# Reading a Nanobody Interface, One Change at a Time

Let's begin with an aspartate. On this target it sits at the end of a helix, just before three aromatic residues in a row. A negative charge beside so much aromatic surface asks two things of a binder at once: something positive, and something greasy.

The target is a lysine methyltransferase from Chitinophagaceae, possibly one domain of it. The binder is a nanobody, and its residues are numbered straight along the chain, not by an antibody scheme.

Target: MTKPLYIKQCKGKGRGVFCKQVIIKEELIESAPLIIIPAAQKAWVMESKLTDYFFNYCETEDALALALGFGSLYNHAEHSNADYRIDYDNRQIDFFALEDIPTGREICINYGGAYGKDYRNWFEDRNIPYQK

Starting binder: QVKLQQSGGGLVQPGGSLRLSCAASESLSRFKRVGWYRQAPGNQRELVATITPLGTTNYADSVKGRFTISRDNAKNTVYLQMNNLEPGDTAVYYCNLERRLGPGLSRNYWGQGTQVTVSS

Predicted starting complex, target first:
């Protein structure tokens, strides 16, 4: 089932992903098919505009993925209302709600995960070395 | 966890040359961009040079033609060859590796810093 997602221009941050109806905590928001970019092609992707949109794909393989549908368009937020997981068997990425998301509220992901969601952007924005 | 080890640097007379090295604990192919920054006392850290996985380089105007960035993927090491050094090049030099974590998020890794001093 596909939620009625739409794109809206957000002041100062480009486009964001929204929903025309409420999304309940833990509901599936979207299952986005992936285009898998093998490691041998990473350098070209990283040097292109696509560098702003790809996911890292597989912890043991240096591949990248581009999510179709709305999958590569969700903005990052340190306090996110949604999360994702990669379904390697079906080559898709599933987005799901961490909390109830009211109609018209932007859907945001914390792409840093557990490793640094509290501090990583803060250090990078200020160009301060980060080791821990 | 990515670890960076810098080497090289030191004291040199104007017109001299130095080569800086930065070895990474991971494959350089995992980083969108690697490079060198420098910071003189009382100044903000400034870009010196970067290189991408395709080998595309970018240099600050003040070092163009004198400095050369390169990478050795087999040794996971990035280099900065500095020729015709001037007193204005005196600074602590830091290597930097940028890794993309996902759409809209990157993490930067920094070396410990290497002092370069150019004095007559």

Structures and outcomes here are computed, not measured: a model predicts each interface and scores it for changes in binding.

Our aspartate is the target's Asp52, followed by Tyr53, Phe54 and Phe55. More acids lie nearby: Glu47, Glu59 and Asp62. In the starting design, the binder's CDR3 brings Arg100 to Asp52 and Pro103 to the aromatics. CDR2 sets Thr52, Pro53 and Leu54 along the target helix holding Ala43, Trp44 and Glu47, while Arg30 in CDR1 pairs with Asp62.

## Trial 1: G102L

The first change puts leucine in place of Gly102, in the middle of CDR3. It ranks far worse than the starting design, which remains the best design so far. The glycine only grazes the target's Phe54 and Tyr111, and the model finds no trustworthy placement for the leucine. Perhaps there is little room here for a side chain.

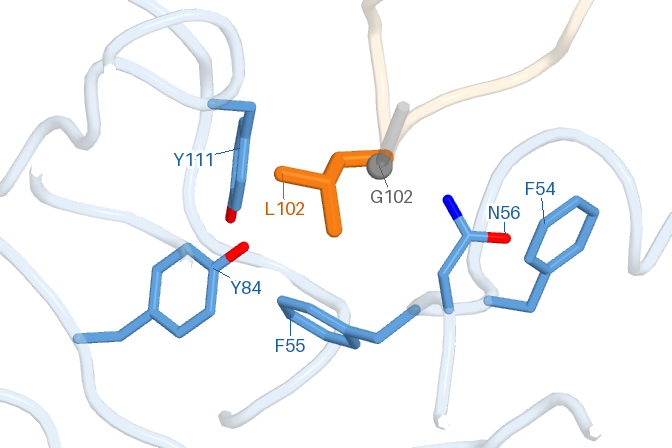
The change G102L near the target's Phe54, Asn56 and Tyr111, with the old side chain gray, the new one orange and the target's residues blue. Here and below, any dashes link polar atoms that lie close in one sampled model; the text goes by what most predictions agree on, which may be fewer bonds.

## Trial 2: G104R

Two positions along CDR3, Gly104 becomes arginine. This one comes out ahead in the prediction, and it becomes the best design so far. The glycine has only slight contact with the target's Asp52 and His76. Arg104 lies against Asp52, and its side chain hydrogen-bonds to Asn75 and to the backbone of Leu73. The two backbones also bond at Asp52. A positive side chain plausibly suits this acidic, polar patch, though the whole pose shifts too.

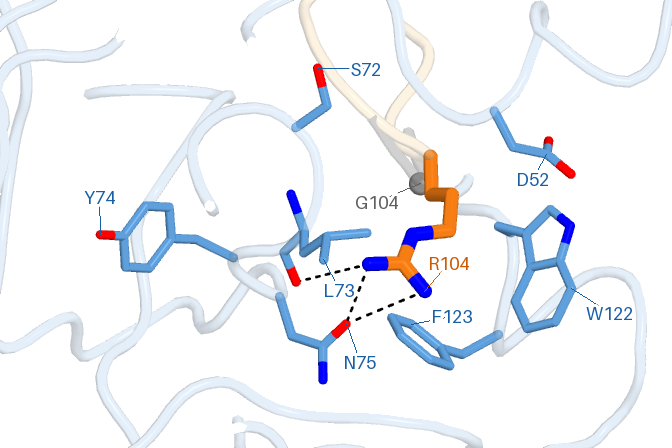
The change G104R beside the target's Asp52, Leu73 and Asn75.

## Trial 3: R100K

Now the arginine facing Asp52, Arg100 in CDR3, becomes lysine. Predicted affinity stays about level, so the best design so far keeps its arginine. Lysine reproduces every contact: the salt bridge with the target's Asp52, the side-chain bond to the backbone of Thr51, the packing on Phe54, and the binder's backbone bond to Asn56. Positive charge seems to be what counts, and both residues carry it.

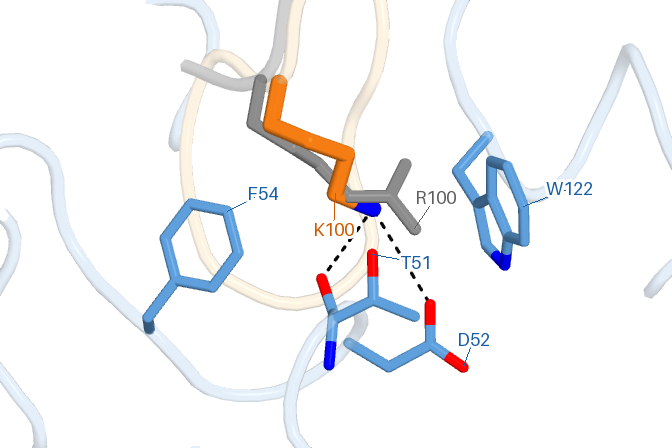
The change R100K by the target's Thr51, Asp52 and Phe54.

## Trial 4: L54H

In CDR2, Leu54 becomes histidine. The calculation strongly disfavors it, and the change is dropped. Leucine rests on the target's Ala43, Trp44 and Glu47. Histidine keeps the last two but loses Ala43, and although its backbone gains a hydrogen bond to Glu47, that doesn't rescue the design. A likely reason is that a more polar ring suits this greasy contact less well.

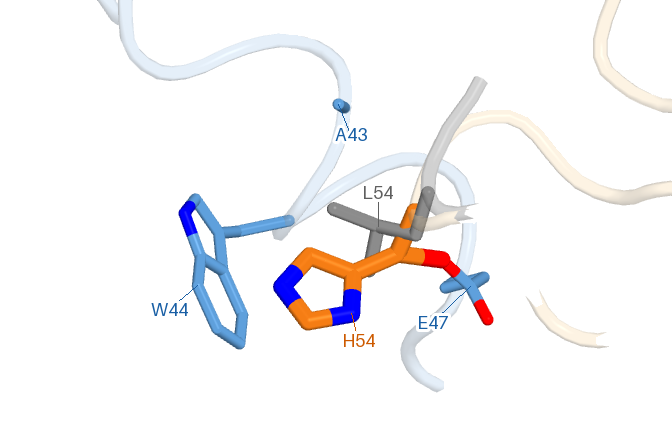
The change L54H against the target's Ala43, Trp44 and Glu47.

## Trial 5: S106R

Ser106, late in CDR3, is replaced by arginine. The variant is expected to be a weaker binder than the best design so far, which stands. The serine has no steady contact with the target, and the arginine manages only a glancing one with Gln131. The pose moves, and the binder's Trp110 picks up Phe123. One possibility is that the long side chain disturbs the loop without earning a partner.

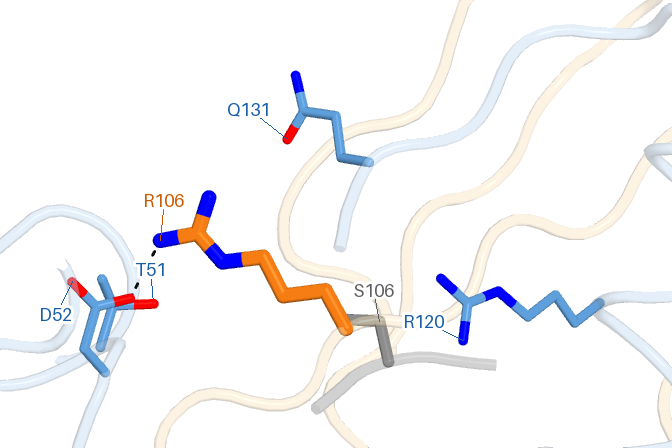
The change S106R near the target's Arg120 and Gln131.

## Trial 6: T52D

Thr52 in CDR2 becomes aspartate. It falls far behind in the prediction, so threonine stays. Thr52 hydrogen-bonds to the target's Glu47 and packs on it; aspartate still packs there, but sets one negative charge near another. That repulsion is the probable culprit. The binder's Thr56 also loses its bond to Glu47, while Arg99 gains one to Tyr115.

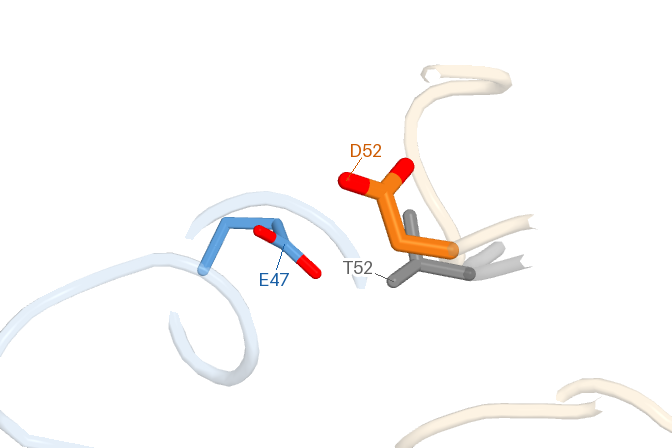
The change T52D facing the target's Glu47.

## Trial 7: P53V

Next door, Pro53 becomes valine. Predicted affinity falls, and the best design so far is unchanged. Proline touches both Ala43 and Met46 on the target, whereas valine holds on to Ala43 alone. Both residues are hydrophobic, so the lost contact with Met46 may matter more than any change in character.

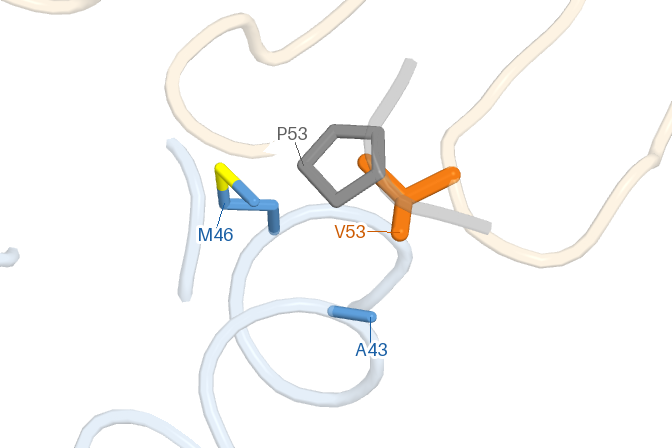
The change P53V over the target's Ala43 and Met46.

## Trial 8: L105I

Leu105, in CDR3, is swapped for its isomer isoleucine. The two designs rank about the same, and leucine is kept. Isoleucine still lies on the target's His76, Tyr111 and Tyr119, and adds Asn121. Meanwhile the binder's Arg104 gives up its bond to the backbone of Leu73. A near-tie is reasonable for two greasy side chains of equal size.

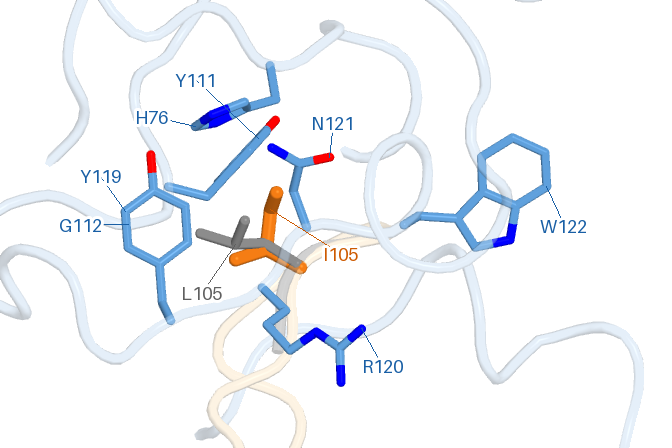
The change L105I around the target's His76, Tyr111 and Tyr119.

## Trial 9: P103D + S106T

Here two CDR3 changes arrive together: Pro103 to aspartate and Ser106 to threonine. The pair ranks far worse, and neither is carried forward. Pro103 sits among the target's Tyr53, Phe54, Phe55 and Tyr111, while Ser106 has no lasting contact. In the variant, neither new residue can be placed with confidence. A charged aspartate looks poorly suited to an aromatic pocket, but the trial can't separate the two changes.

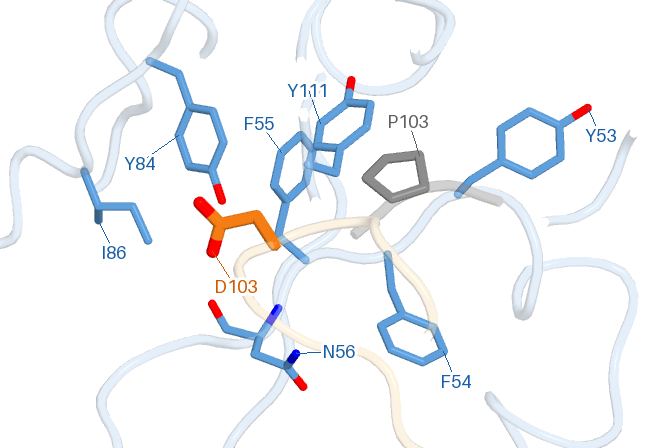
The P103D part of the variant, laid onto the earlier design's pose, with the target's Tyr53, Phe54, Phe55 and Tyr111.

## Trial 10: T52H + G102E

This trial pairs histidine at Thr52 with glutamate at Gly102. It comes out behind in the prediction, and the best design so far holds. His52 packs on the target's Glu47 but loses threonine's hydrogen bond. Glu102 bonds to Asn56 and packs on Tyr111. As the pose shifts, Arg30 lets go of Asp62 and Arg100 of Asp52; Lys32 in CDR1 takes up Asp52 instead. Losing two salt bridges for one may explain the drop, whichever change caused it.

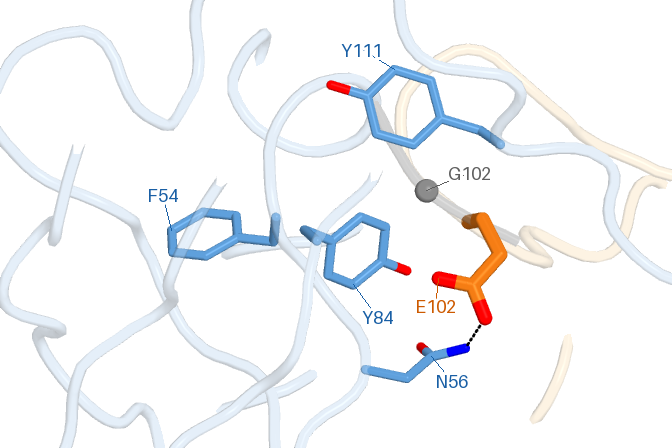
The G102E part of the variant near the target's Phe54, Asn56 and Tyr111.

## Trial 11: V34L + L105Y

Val34 in CDR1 becomes leucine, and Leu105 becomes tyrosine. Together they are favored by the calculation, and both go into the new best design so far. Residue 34 has no steady target contact before or after. Tyr105 keeps the target's His76 and Tyr111 and exchanges Tyr119 for Gly112. The pose shifts, Leu54 gains a backbone bond to Glu47, and Pro103 reaches Ser72. An aromatic ring beside His76 and Tyr111 is a sensible fit, but the gain belongs to the pair.

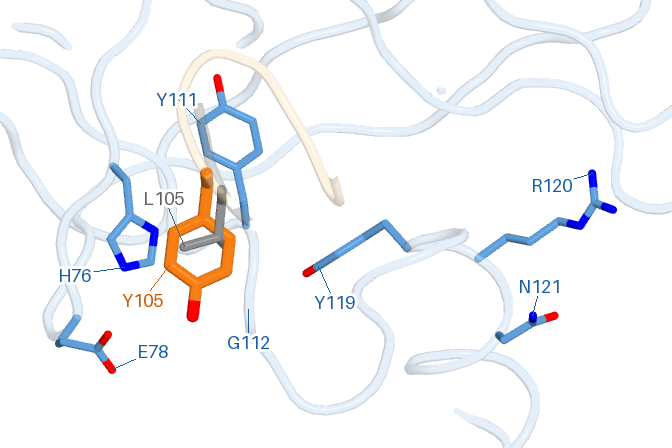
The L105Y part of the variant by the target's His76, Tyr111 and Gly112.

## Trial 12: R30Y + G102P

Arg30 in CDR1 becomes tyrosine, and Gly102 becomes proline. The double change is expected to be a much weaker binder, so both are left behind. Tyr30 replaces a salt bridge to the target's Asp62 with faint touches on Lys42, Met46, Glu59 and Asp62. Pro102 makes only light contact, and the backbone bond from Arg100 to Asn56 disappears. The missing salt bridge is a fair suspect, though not an isolated one.

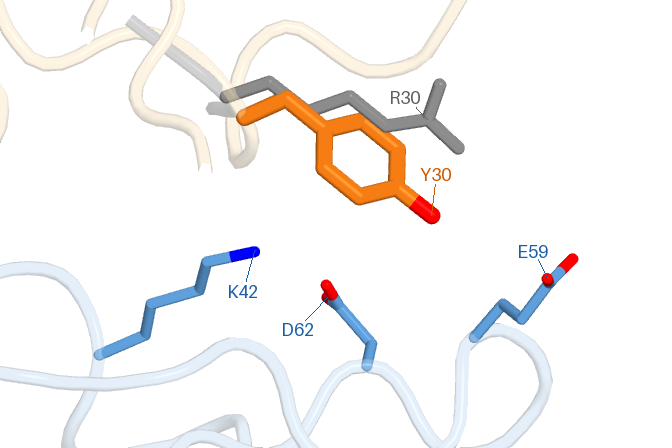
The R30Y part of the variant near the target's Lys42, Glu59 and Asp62.

## Trial 13: P103I + Y105N

Pro103 turns to isoleucine and Tyr105 to asparagine. Predicted affinity falls a long way, and neither change is kept. Before, the proline packs on the target's Tyr53, Phe54, Phe55, Ser72 and Tyr111, and the tyrosine on His76, Tyr111 and Gly112. Afterwards the model can't settle either side chain. Asparagine gives up an aromatic ring, which could hurt, yet the share owed to each change remains unknown.

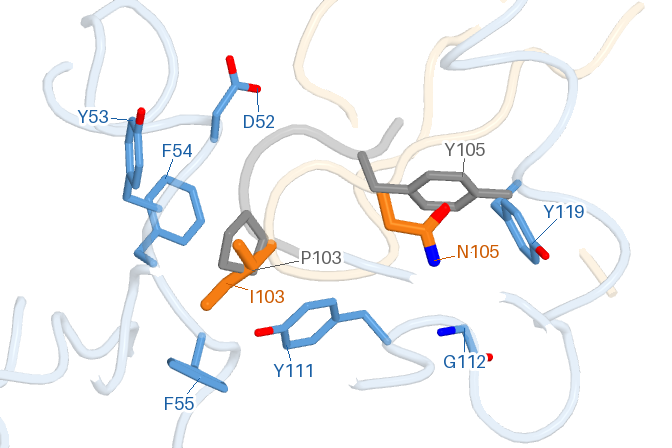
The changes P103I and Y105N among the target's Tyr53, Phe54, Phe55 and Tyr111.

## Trial 14: G102R

Gly102 is changed again, this time to arginine and on its own. It ranks far worse than the best design so far, which keeps the glycine. On paper, Arg102 looks busy: it bonds to the target's Tyr84 and to the backbone of Tyr111, and packs on both residues. Pro103, however, loses Ser72. The listed contacts don't account for so large a drop; a cost of fitting any bulk here is one guess.

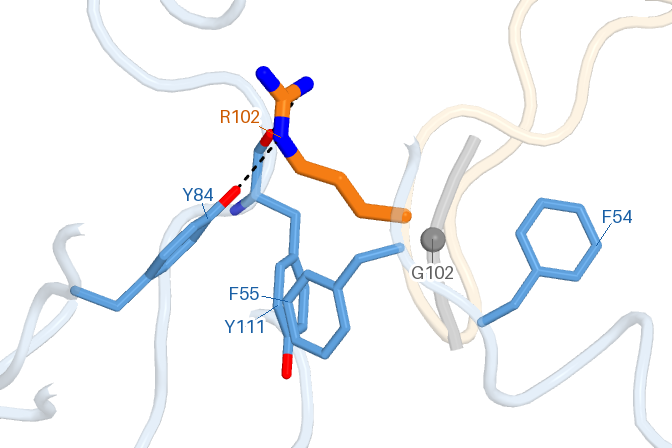
The change G102R near the target's Phe54, Tyr84 and Tyr111.

## Trial 15: R107S

Toward the end of CDR3, Arg107 becomes serine. The prediction barely distinguishes the two, and the arginine remains. Its side chain bonds to the backbone of the target's Gly112; serine makes no steady contact, and the pose shifts. That bond probably contributes little overall.

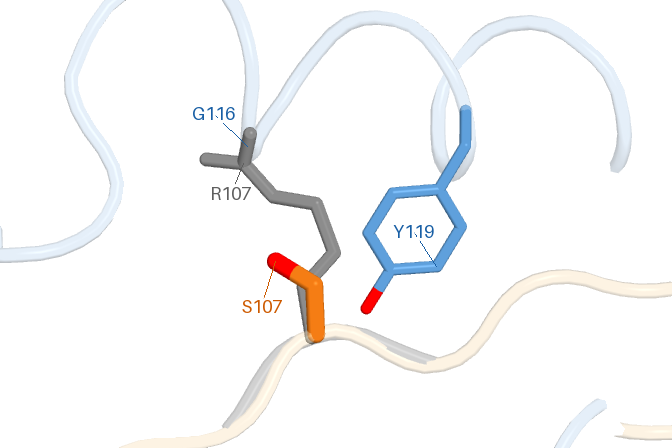
The change R107S near the target's Gly116 and Tyr119, with the old binder laid onto the new pose.

## Trial 16: K32I

In CDR1, Lys32 becomes isoleucine. The variant ranks better, and it takes over as the best design so far. Lysine bonds to the target's Thr51 and packs on it. Isoleucine leaves Thr51 and rests on Met46 and Phe54, where a greasy side chain plausibly fits better. The binder's Arg104 also gains side-chain bonds to the backbones of Asp52 and Ser72, and packs on Leu73.

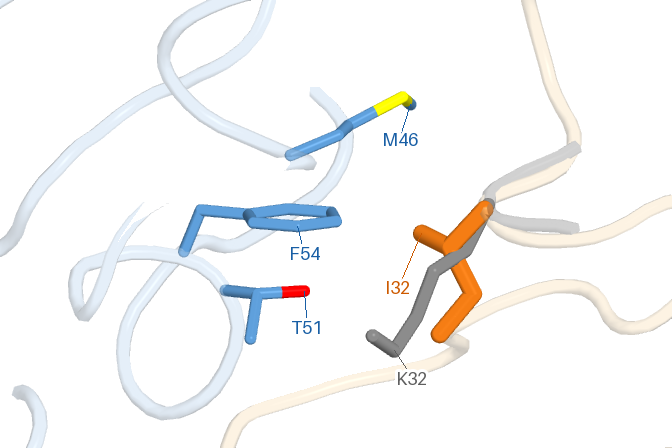
The change K32I by the target's Met46, Thr51 and Phe54.

## Trial 17: R30P + G55R

Arg30 becomes proline, and Gly55 in CDR2 becomes arginine. The pair ranks worse, so both positions stay as they were. Pro30 can't form the salt bridge to the target's Asp62 and merely brushes Lys42 and Met46. Arg55 finds no steady partner, where glycine had lightly touched Glu47. Arg104 loses a bond to the backbone of Asp52. The lost charge pairing at Asp62 is again a plausible cause, again with a second change alongside.

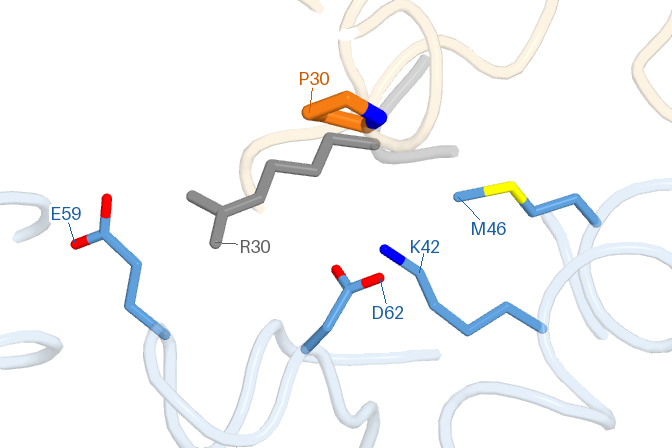
The R30P part of the variant near the target's Lys42, Met46 and Asp62.

## Trial 18: P103R

Pro103 is changed alone, to arginine. The calculation disfavors it, and proline stays. Arg103 isn't idle: it bonds to the target's Asn75 and the backbones of Arg15 and Leu73, and packs on Tyr53, Leu73, Tyr74 and Tyr111. But the pose shifts, and Arg104 loses its bonds to Asp52 and Ser72, gaining one to the backbone of Lys13. The new arginine may simply be displacing the one already working next door.

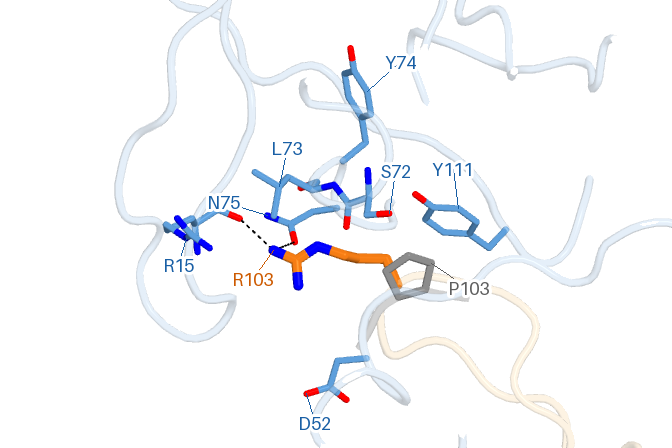
The change P103R near the target's Asp52, Leu73, Asn75 and Tyr111.

## What this target wants from a binder

The overall best is the design from trial 16, carrying K32I, V34L, G104R and L105Y. It ranks far better than the start.

Best binder: QVKLQQSGGGLVQPGGSLRLSCAASESLSRFIRLGWYRQAPGNQRELVATITPLGTTNYADSVKGRFTISRDNAKNTVYLQMNNLEPGDTAVYYCNLERRLGPRYSRNYWGQGTQVTVSS

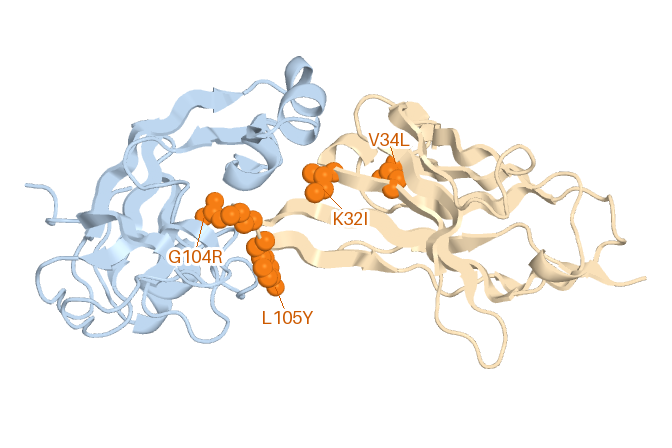
The whole complex, target pale blue and binder pale orange, with the side chains that differ from the start as orange spheres.

So what do the predictions favor? Around Asp52, positive charge: arginine or lysine at position 100, and arginine at 104, which also reaches the loop from Ser72 to Asn75. Arg30 appears worth keeping for Asp62, though both replacements came with other changes.

Along the target helix, they favor a snug CDR2: Thr52 bonding to Glu47, Pro53 on Ala43 and Met46, and Leu54 on Ala43 and Trp44. An acid facing Glu47 is best avoided. Isoleucine at 32 suits Met46 and Phe54 better than lysine does.

Among the aromatics, proline at 103 outranks arginine; aspartate and isoleucine also fared badly, but in pairs. Position 105 accepts leucine or isoleucine equally, and tyrosine did well alongside V34L. Gly102 is best left alone, since leucine and arginine each cost a great deal by themselves. Arginine at 106 is unhelpful, while 107 tolerates serine.

The broader lesson is that new contacts are not enough. G102R and P103R both gain bonds and still rank lower, so ask what a change disturbs as well as what it touches.